Designing a minibinder for an MD-2-related lipid-recognition protein

The target was the MD-2-related lipid-recognition domain-containing protein from Opisthorchiidae.

Target sequence: MQYFKLFTCGLLLCLSLVTDSLNYRDCGSRDVSVMTLRISSCNNEPCLLVRGKTVRIEIEFLALNNVDAEISEIRGSSGHGPPVLQFPEGGICAHLTPPCPIEKRKFYALIYRPKVNEKSTPGPQTVRFELVYRDGAKFMCIEIPVRVA

Starting binder sequence: NERKRIIRRLLKILRKLREQVVKMLKEVAKKMKSSSSNKEELDRIFDILIVMYQAIRRMEQALRELL

Co-folded model of the target and the binder:
Amino acid sequence: MQYFKLFTCGLLLCLSLVTDSLNYRDCGSRDVSVMTLRISSCNNEPCLLVRGKTVRIEIEFLALNNVDAEISEIRGSSGHGPPVLQFPEGGICAHLTPPCPIEKRKFYALIYRPKVNEKSTPGPQTVRFELVYRDGAKFMCIEIPVRVA
Amino acid sequence: NERKRIIRRLLKILRKLREQVVKMLKEVAKKMKSSSSNKEELDRIFDILIVMYQAIRRMEQALRELL
């Protein structure tokens, strides 16, 4: 009886730890391969994003080439109206674990805590996460459907 | 319907395979840091695993579009 409880508890913890990458679409990633996308409080798809609330976004990726992190910035966009998520200006290195430089064949997690834009159009939208070089070339592009409330 | 059930079953299989490929990528990357004598062979294996990962992702996306 006690061994069954310990086994069951251990299995549940493993399932919790393994989990819940969202189903994203690749939209032109070139120098990275995205492995997971996680958004806090997103239990069901499409994710519910509540205007004025802060969400934690984690993107895990494998670097396929060395990436000059000084020229990188994250963008959030939507198909219509104001962007749903506003990201801080500046390079990505402050948000990256392990820290820059981004080296070929290493795994990285990019972590942001943006606020959902109060001025976003409510209802269904597609959110695109882009990492771009200064020349505008995309090295990471993923997108997901969301619902803005 | 039967078509959607087959597609969901395939997606479950592909997800498990994708998770295994990610584990292998991490294991090979770790071995490359600790082994200097097999670096060229491990490098080729890593590149094959990347191709496998990306192919699995493309198959998953194509199948989801059929649902």
């Amino acid at each position: 009886m006690q061994y069954f409880k310990l086994f069951t508890c251990g299995l549940l913890l493993c399932l919790s730890l393994v989990t819940d990458s969202l189903n994203y679409r690749d939209c032109g990633s070139r120098d990275v391969s995205v492995m997971t996308l996680r958004i806090s409080s997103c239990n069901n798809e499409p994710c519910l994003l509540v205007r004025g609330k802060t969400v934690r976004i984690e993107i895990e990726f494998l670097a396929l080439n060395n990436v000059d992190a000084e020229i990188s910035e994250i963008r959030g966009s939507s198909g219509h109206g104001p962007p749903v998520l506003q990201f801080p200006e500046g390079g990505i290195c402050a948000h990256l674990t392990p820290p820059c430089p981004i080296e070929k064949r290493k795994f990285y997690a990019l972590i942001y805590r943006p606020k959902v834009n109060e001025k976003s159009t409510p209802g269904p939208q597609t959110v695109r996460f882009e990492l771009v070089y200064r020349d505008g070339a995309k090295f990471m592009c993923i997108e997901i459907p969301v619902r803005v409330a | 319907n039967e078509r959607k059930r087959i597609i969901r079953r395939l997606l479950k299989i592909l997800r498990k395979l994708r998770e295994q490929v990610v584990k292998m990528l991490k294991e090979v990357a770790k071995k490359m840091k600790s082994s200097s004598s097999n670096k060229e062979e491990l490098d080729r294996i890593f590149d094959i695993l990347i191709v496998m990962y990306q192919a699995i992702r493309r198959m998953e996306q194509a199948l989801r579009e059929l649902l």

Every structure and every effect on binding described here was computed by a prediction model rather than measured.

In the first trial, the binder received Y53F, Q54D and Q61E, and together they were predicted to strengthen binding. All sat on its second helix. Y53 had hydrogen bonded to the backbone of target V34 and rested on M35; phenylalanine gave up that bond and packed against both residues. Q54 had only grazed target S33 and L64, and aspartate made no lasting contact. E61 kept the glutamine's contact with target R25 and added a hydrogen bond to the backbone of D26. The binder also shifted, so I couldn't credit any single change. This variant became the current lead.

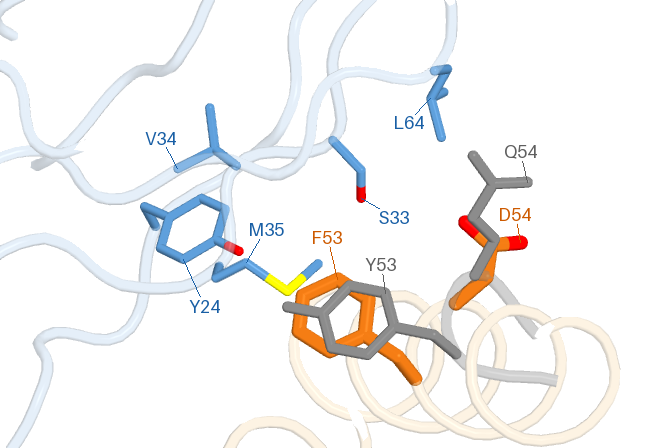
Y53F and Q54D near target Y24, S33, V34, M35 and L64, with old side chains gray, new ones orange and target residues blue. Each close-up shows one of several predicted models, with close polar atoms joined by dashes; the discussion ignores those that don't recur across predictions.

Next we made R15S, K33Y and F53L, and the predicted outcome for binding was a steep decline. On the first helix, R15 had hydrogen bonded to target N23 and formed a salt bridge with E45, and the short serine kept neither. Y33 found new contacts with target K104 and K106, while L53 held on to M35 but lost V34. The binder shifted again. Losing the arginine's reach or the aromatic ring could each have been costly, but the trial didn't separate them. We kept the current lead.

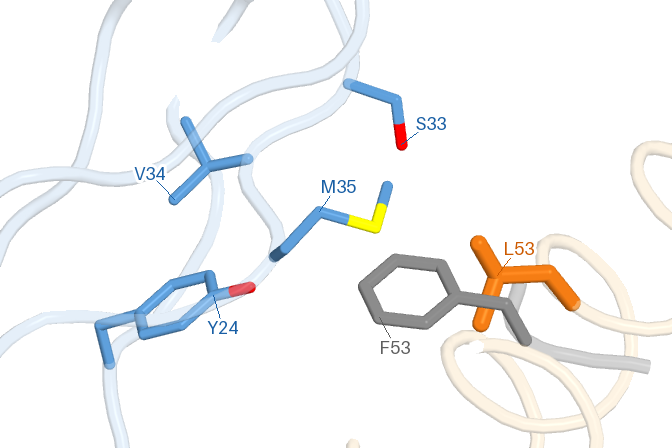
F53L beside target Y24, S33, V34 and M35.

Variant S37E, assessed against the target, showed essentially no change in predicted affinity. This position lay in the binder's loop, where neither serine nor glutamate made lasting contact with the target. The added charge presumably had nothing to act on, and we left it out.

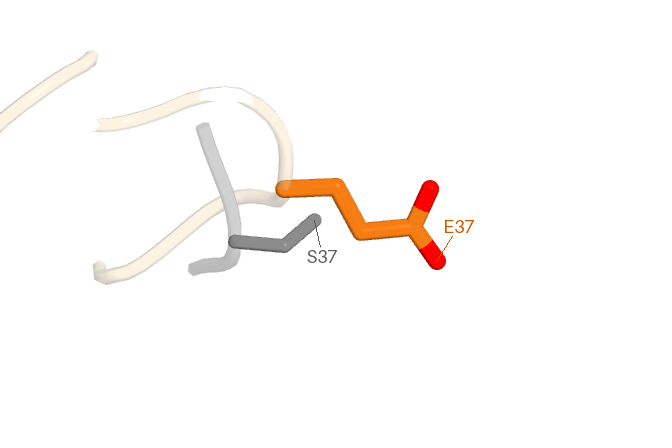
S37E, with no target residue near enough to be drawn.

I'd call R57K, on the second helix, neutral for predicted binding. Arginine had lain against target Y24 and D26. Lysine stayed on Y24 and hydrogen bonded to its backbone, while binder E61 lost its contact with target R25. Either long, basic side chain seemed to serve beside this target loop, and arginine stayed.

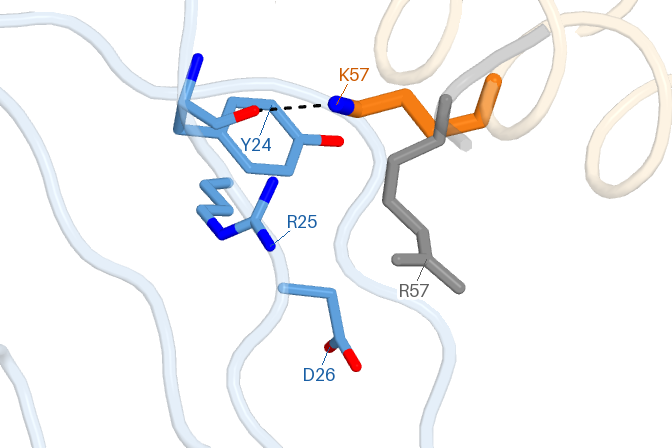
R57K beside target Y24, R25 and D26.

Variant V22I behaved in the model as an improved binder. Valine on the first helix had packed against target M35, and isoleucine did the same. Its extra carbon may have fitted more snugly against the flexible, nonpolar methionine. That was only an inference, since it gained no new partner and a few contacts elsewhere dropped away. V22I joined the current lead.

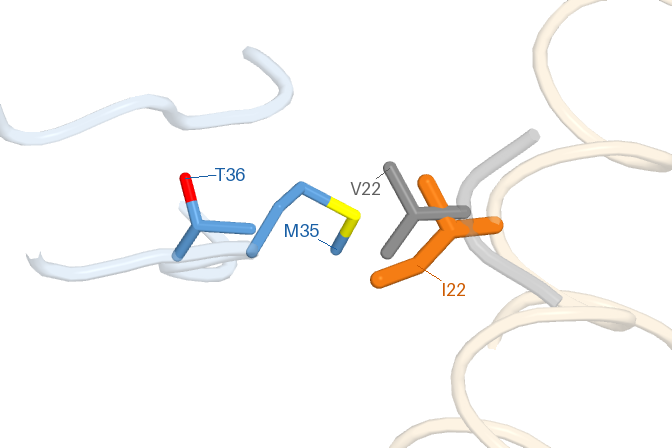
V22I beside target M35 and T36.

In our computational screen, E61Y was predicted to weaken binding. Tyrosine spread across target N23, Y24 and R25, but the glutamate's hydrogen bond to the D26 backbone disappeared, as did the bond from binder R15 to the backbone of target S21. Broader contact apparently didn't replace a well-placed hydrogen bond and a negative charge near an arginine. We kept E61.

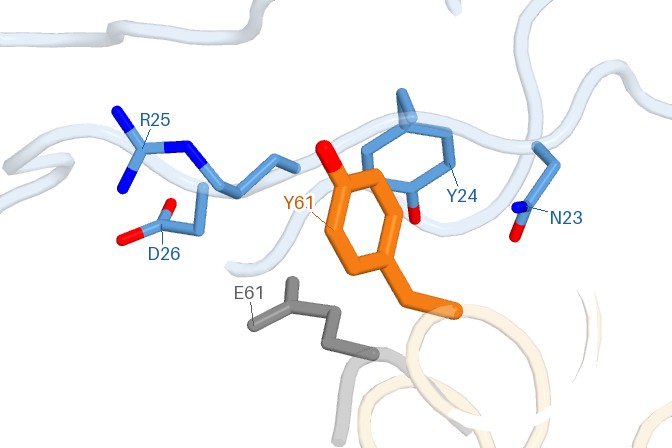
E61Y beside target N23, Y24, R25 and D26.

We then made A29V on the first helix, and the computed outcome was little change in binding. Alanine had just brushed target R105 and F107, and valine packed against both. Elsewhere, binder L25 gained contact with target L62 as binder I50 lost it. The added packing brought no clear benefit, so alanine remained.

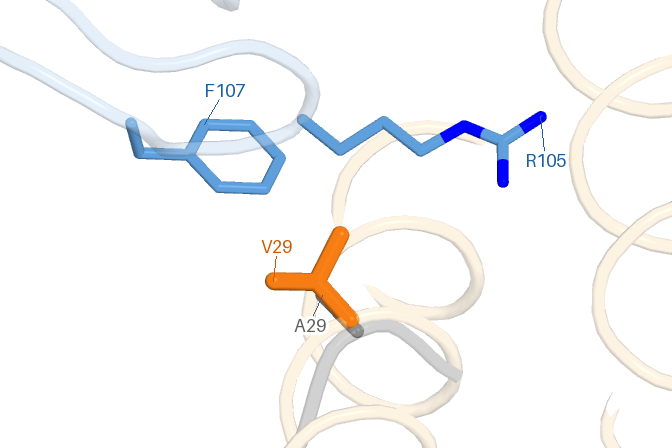
A29V beside target R105 and F107.

Variant M32L left the modelled affinity about where it was. The methionine had made only glancing contact with target R105, and leucine made no lasting contact at all. There was probably little to lose at this edge of the interface, and the change wasn't retained.

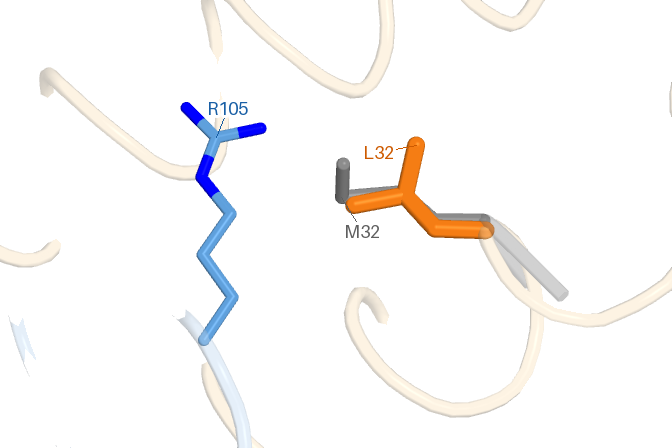
M32L near target R105.

I'd describe K33E as neutral in the predictions. The binder's lysine had sat close to target K106, putting two positive charges together. Glutamate removed that pairing but formed no salt bridge in its place. Perhaps these flexible side chains had repelled each other only weakly. The current lead stood.

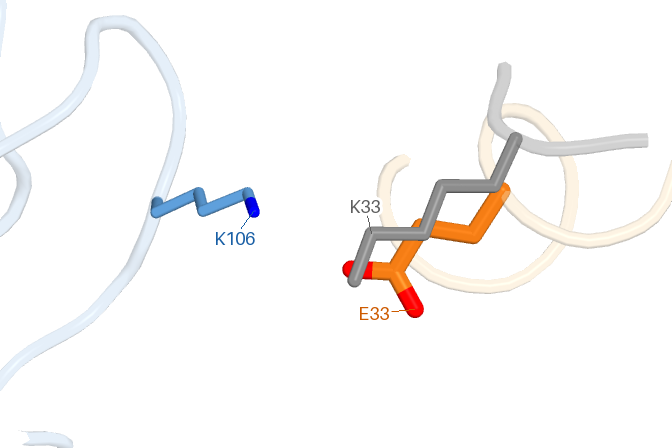
K33E near target K106.

The variant carrying Q20R, K33Q and A55V behaved, in the model, as a binder equivalent to the current lead. Positions 20 and 55 had no lasting target contact before or after. Glutamine at 33 removed the positive charge and only skimmed target K106, again suggesting that this charge mattered little. None of these changes was carried forward.

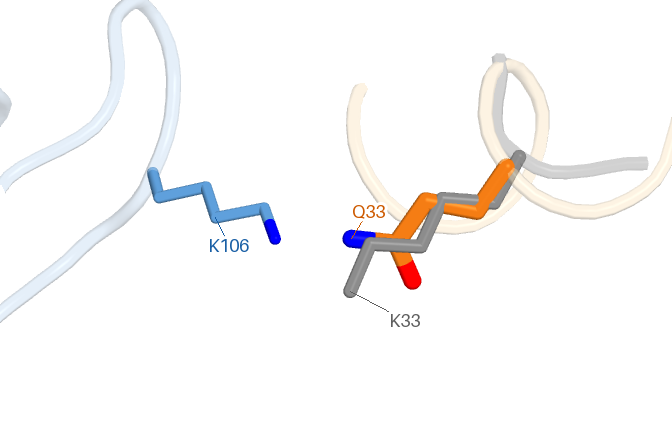
K33Q near target K106.

In the screen, I45M was predicted to leave binding roughly unchanged. Neither side chain at this second-helix position engaged the target, which probably explained the indifference, although binder F53 did lose contact with target V34. We kept isoleucine.

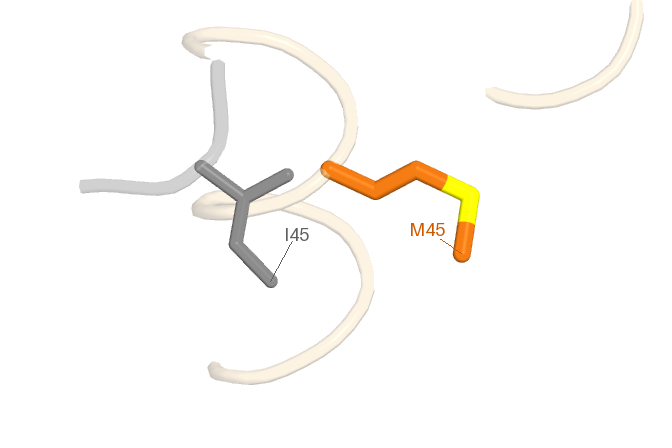
I45M, with no target residue within drawing range.

We made D43I on the same helix, and the predicted outcome was an improvement in binding. Aspartate had formed a salt bridge with target R105. Isoleucine packed against that arginine instead, and binder F46 regained contact with target F107. Why might giving up a salt bridge help? Arginine has a hydrocarbon stem as well as a charged tip, and binder D47 was there to pair with the charge. A second acid may have cost more to strip of water than it repaid. D43I entered the current lead.

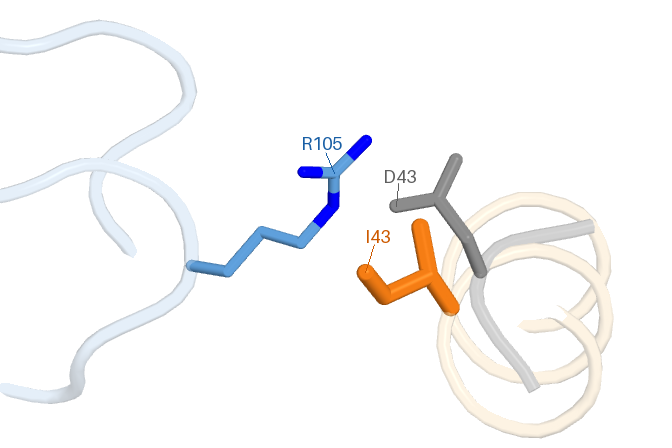
D43I beside target R105.

Variant I43V showed no real change in computed affinity. The shorter valine made only faint contact with target R105, while binder L25 picked up target L62. This suggested that the earlier gain owed more to replacing the acid with something nonpolar than to isoleucine's particular packing. Isoleucine stayed.

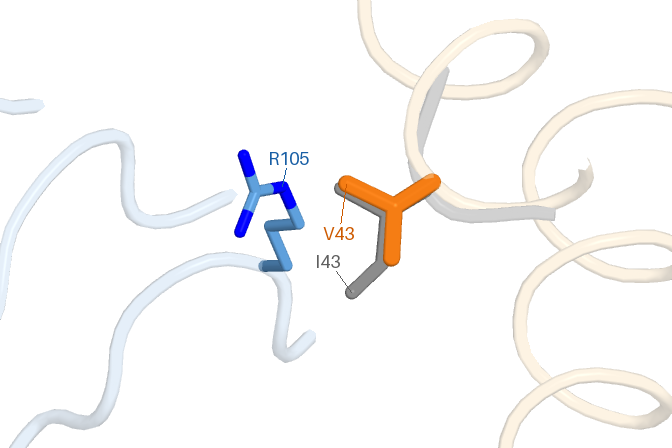
I43V beside target R105.

I'd call F46W a heavy loser for predicted binding. Phenylalanine on the second helix had nestled against target L62, R105 and F107. Tryptophan kept L62 and R105 but lost F107. I inferred that the larger ring system couldn't settle into a site that fitted phenylalanine closely, and we kept F46.

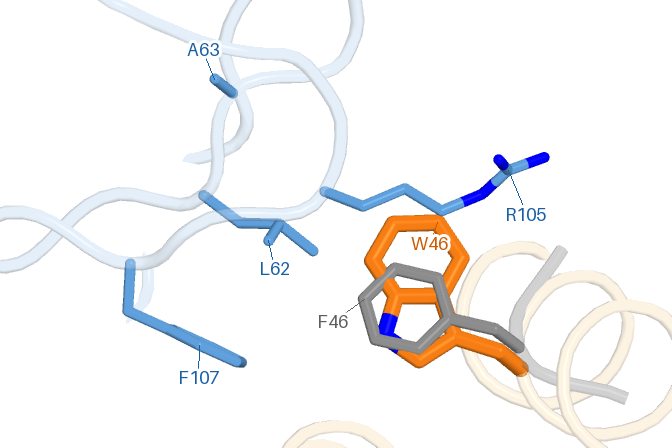
F46W among target L62, A63, R105 and F107.

Variant F53E behaved in the model as a severely compromised binder. Glutamate hydrogen bonded to target S33 and still touched M35, but it lost V34, and binder E61 lost its bond to the target's D26 backbone. Putting a charge where a ring had covered nonpolar side chains was probably expensive. The leucine tried earlier had also lost V34, though other changes clouded that comparison. F53 remained.

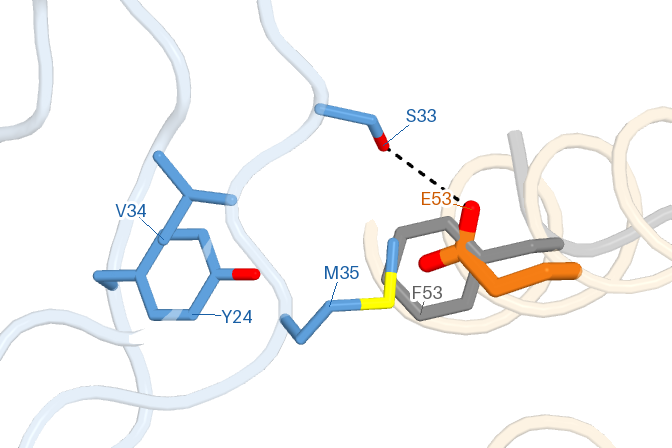
F53E beside target Y24, S33, V34 and M35.

In our screen, E61R was predicted to weaken binding sharply. Arginine still lay against target R25, but now positive charge met positive charge, and the hydrogen bond to the D26 backbone was gone. Binder R15, F53 and R57 each lost a contact too. Both replacements for E61 had sacrificed its bond and its negative charge, and added repulsion could explain why arginine fared worse than tyrosine. The current lead was unchanged.

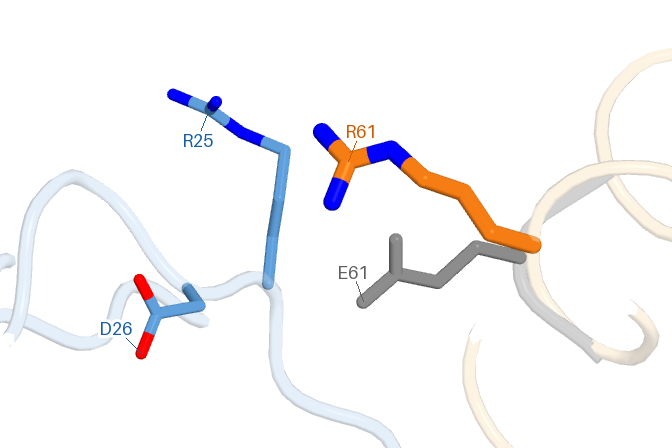
E61R beside target R25 and D26, with the old binder superimposed on the new pose.

The best design overall carried V22I, D43I, Y53F, Q54D and Q61E. It was predicted to bind far better than the starting design, and the model was confident in its interface.

Final binder sequence: NERKRIIRRLLKILRKLREQVIKMLKEVAKKMKSSSSNKEELIRIFDILIVMFDAIRRMEEALRELL

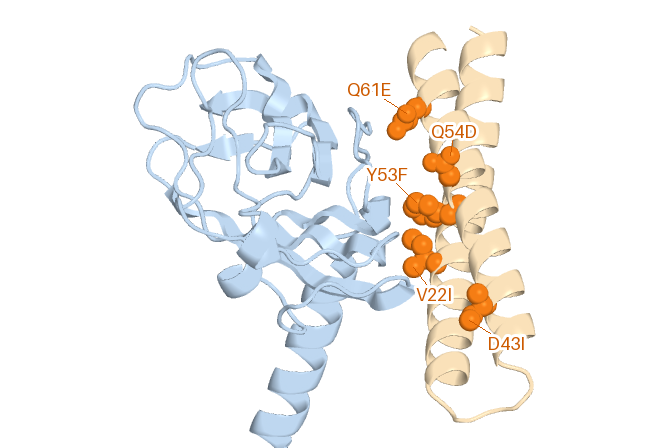
The final complex, with the target pale blue, the binder pale orange and side chains that differ from the start as orange spheres.

So what did this target want? On its strands, the predictions favored nonpolar side chains of the right size: isoleucine at binder position 22 against M35, phenylalanine at 53 over V34 and M35, and phenylalanine at 46 against L62, R105 and F107. Beside target R105, they favored isoleucine or valine at 43, with binder D47 supplying the salt bridge. Binder L25 on target F107, I50 on L62 and L64, and the salt bridge from K26 to target E60 completed this face, though none was varied.

Along the target's loop, the predictions favored polar partners: glutamate at binder position 61 beside R25 and the D26 backbone, and arginine or lysine at 57 against Y24. Binder R15 and R64 also hydrogen bonded to target N23, although neither was tested alone. The predictions argued against tryptophan at 46, an acid at 43 or 53, and tyrosine or especially arginine at 61, while changes confined to the fringe or away from the target made little difference.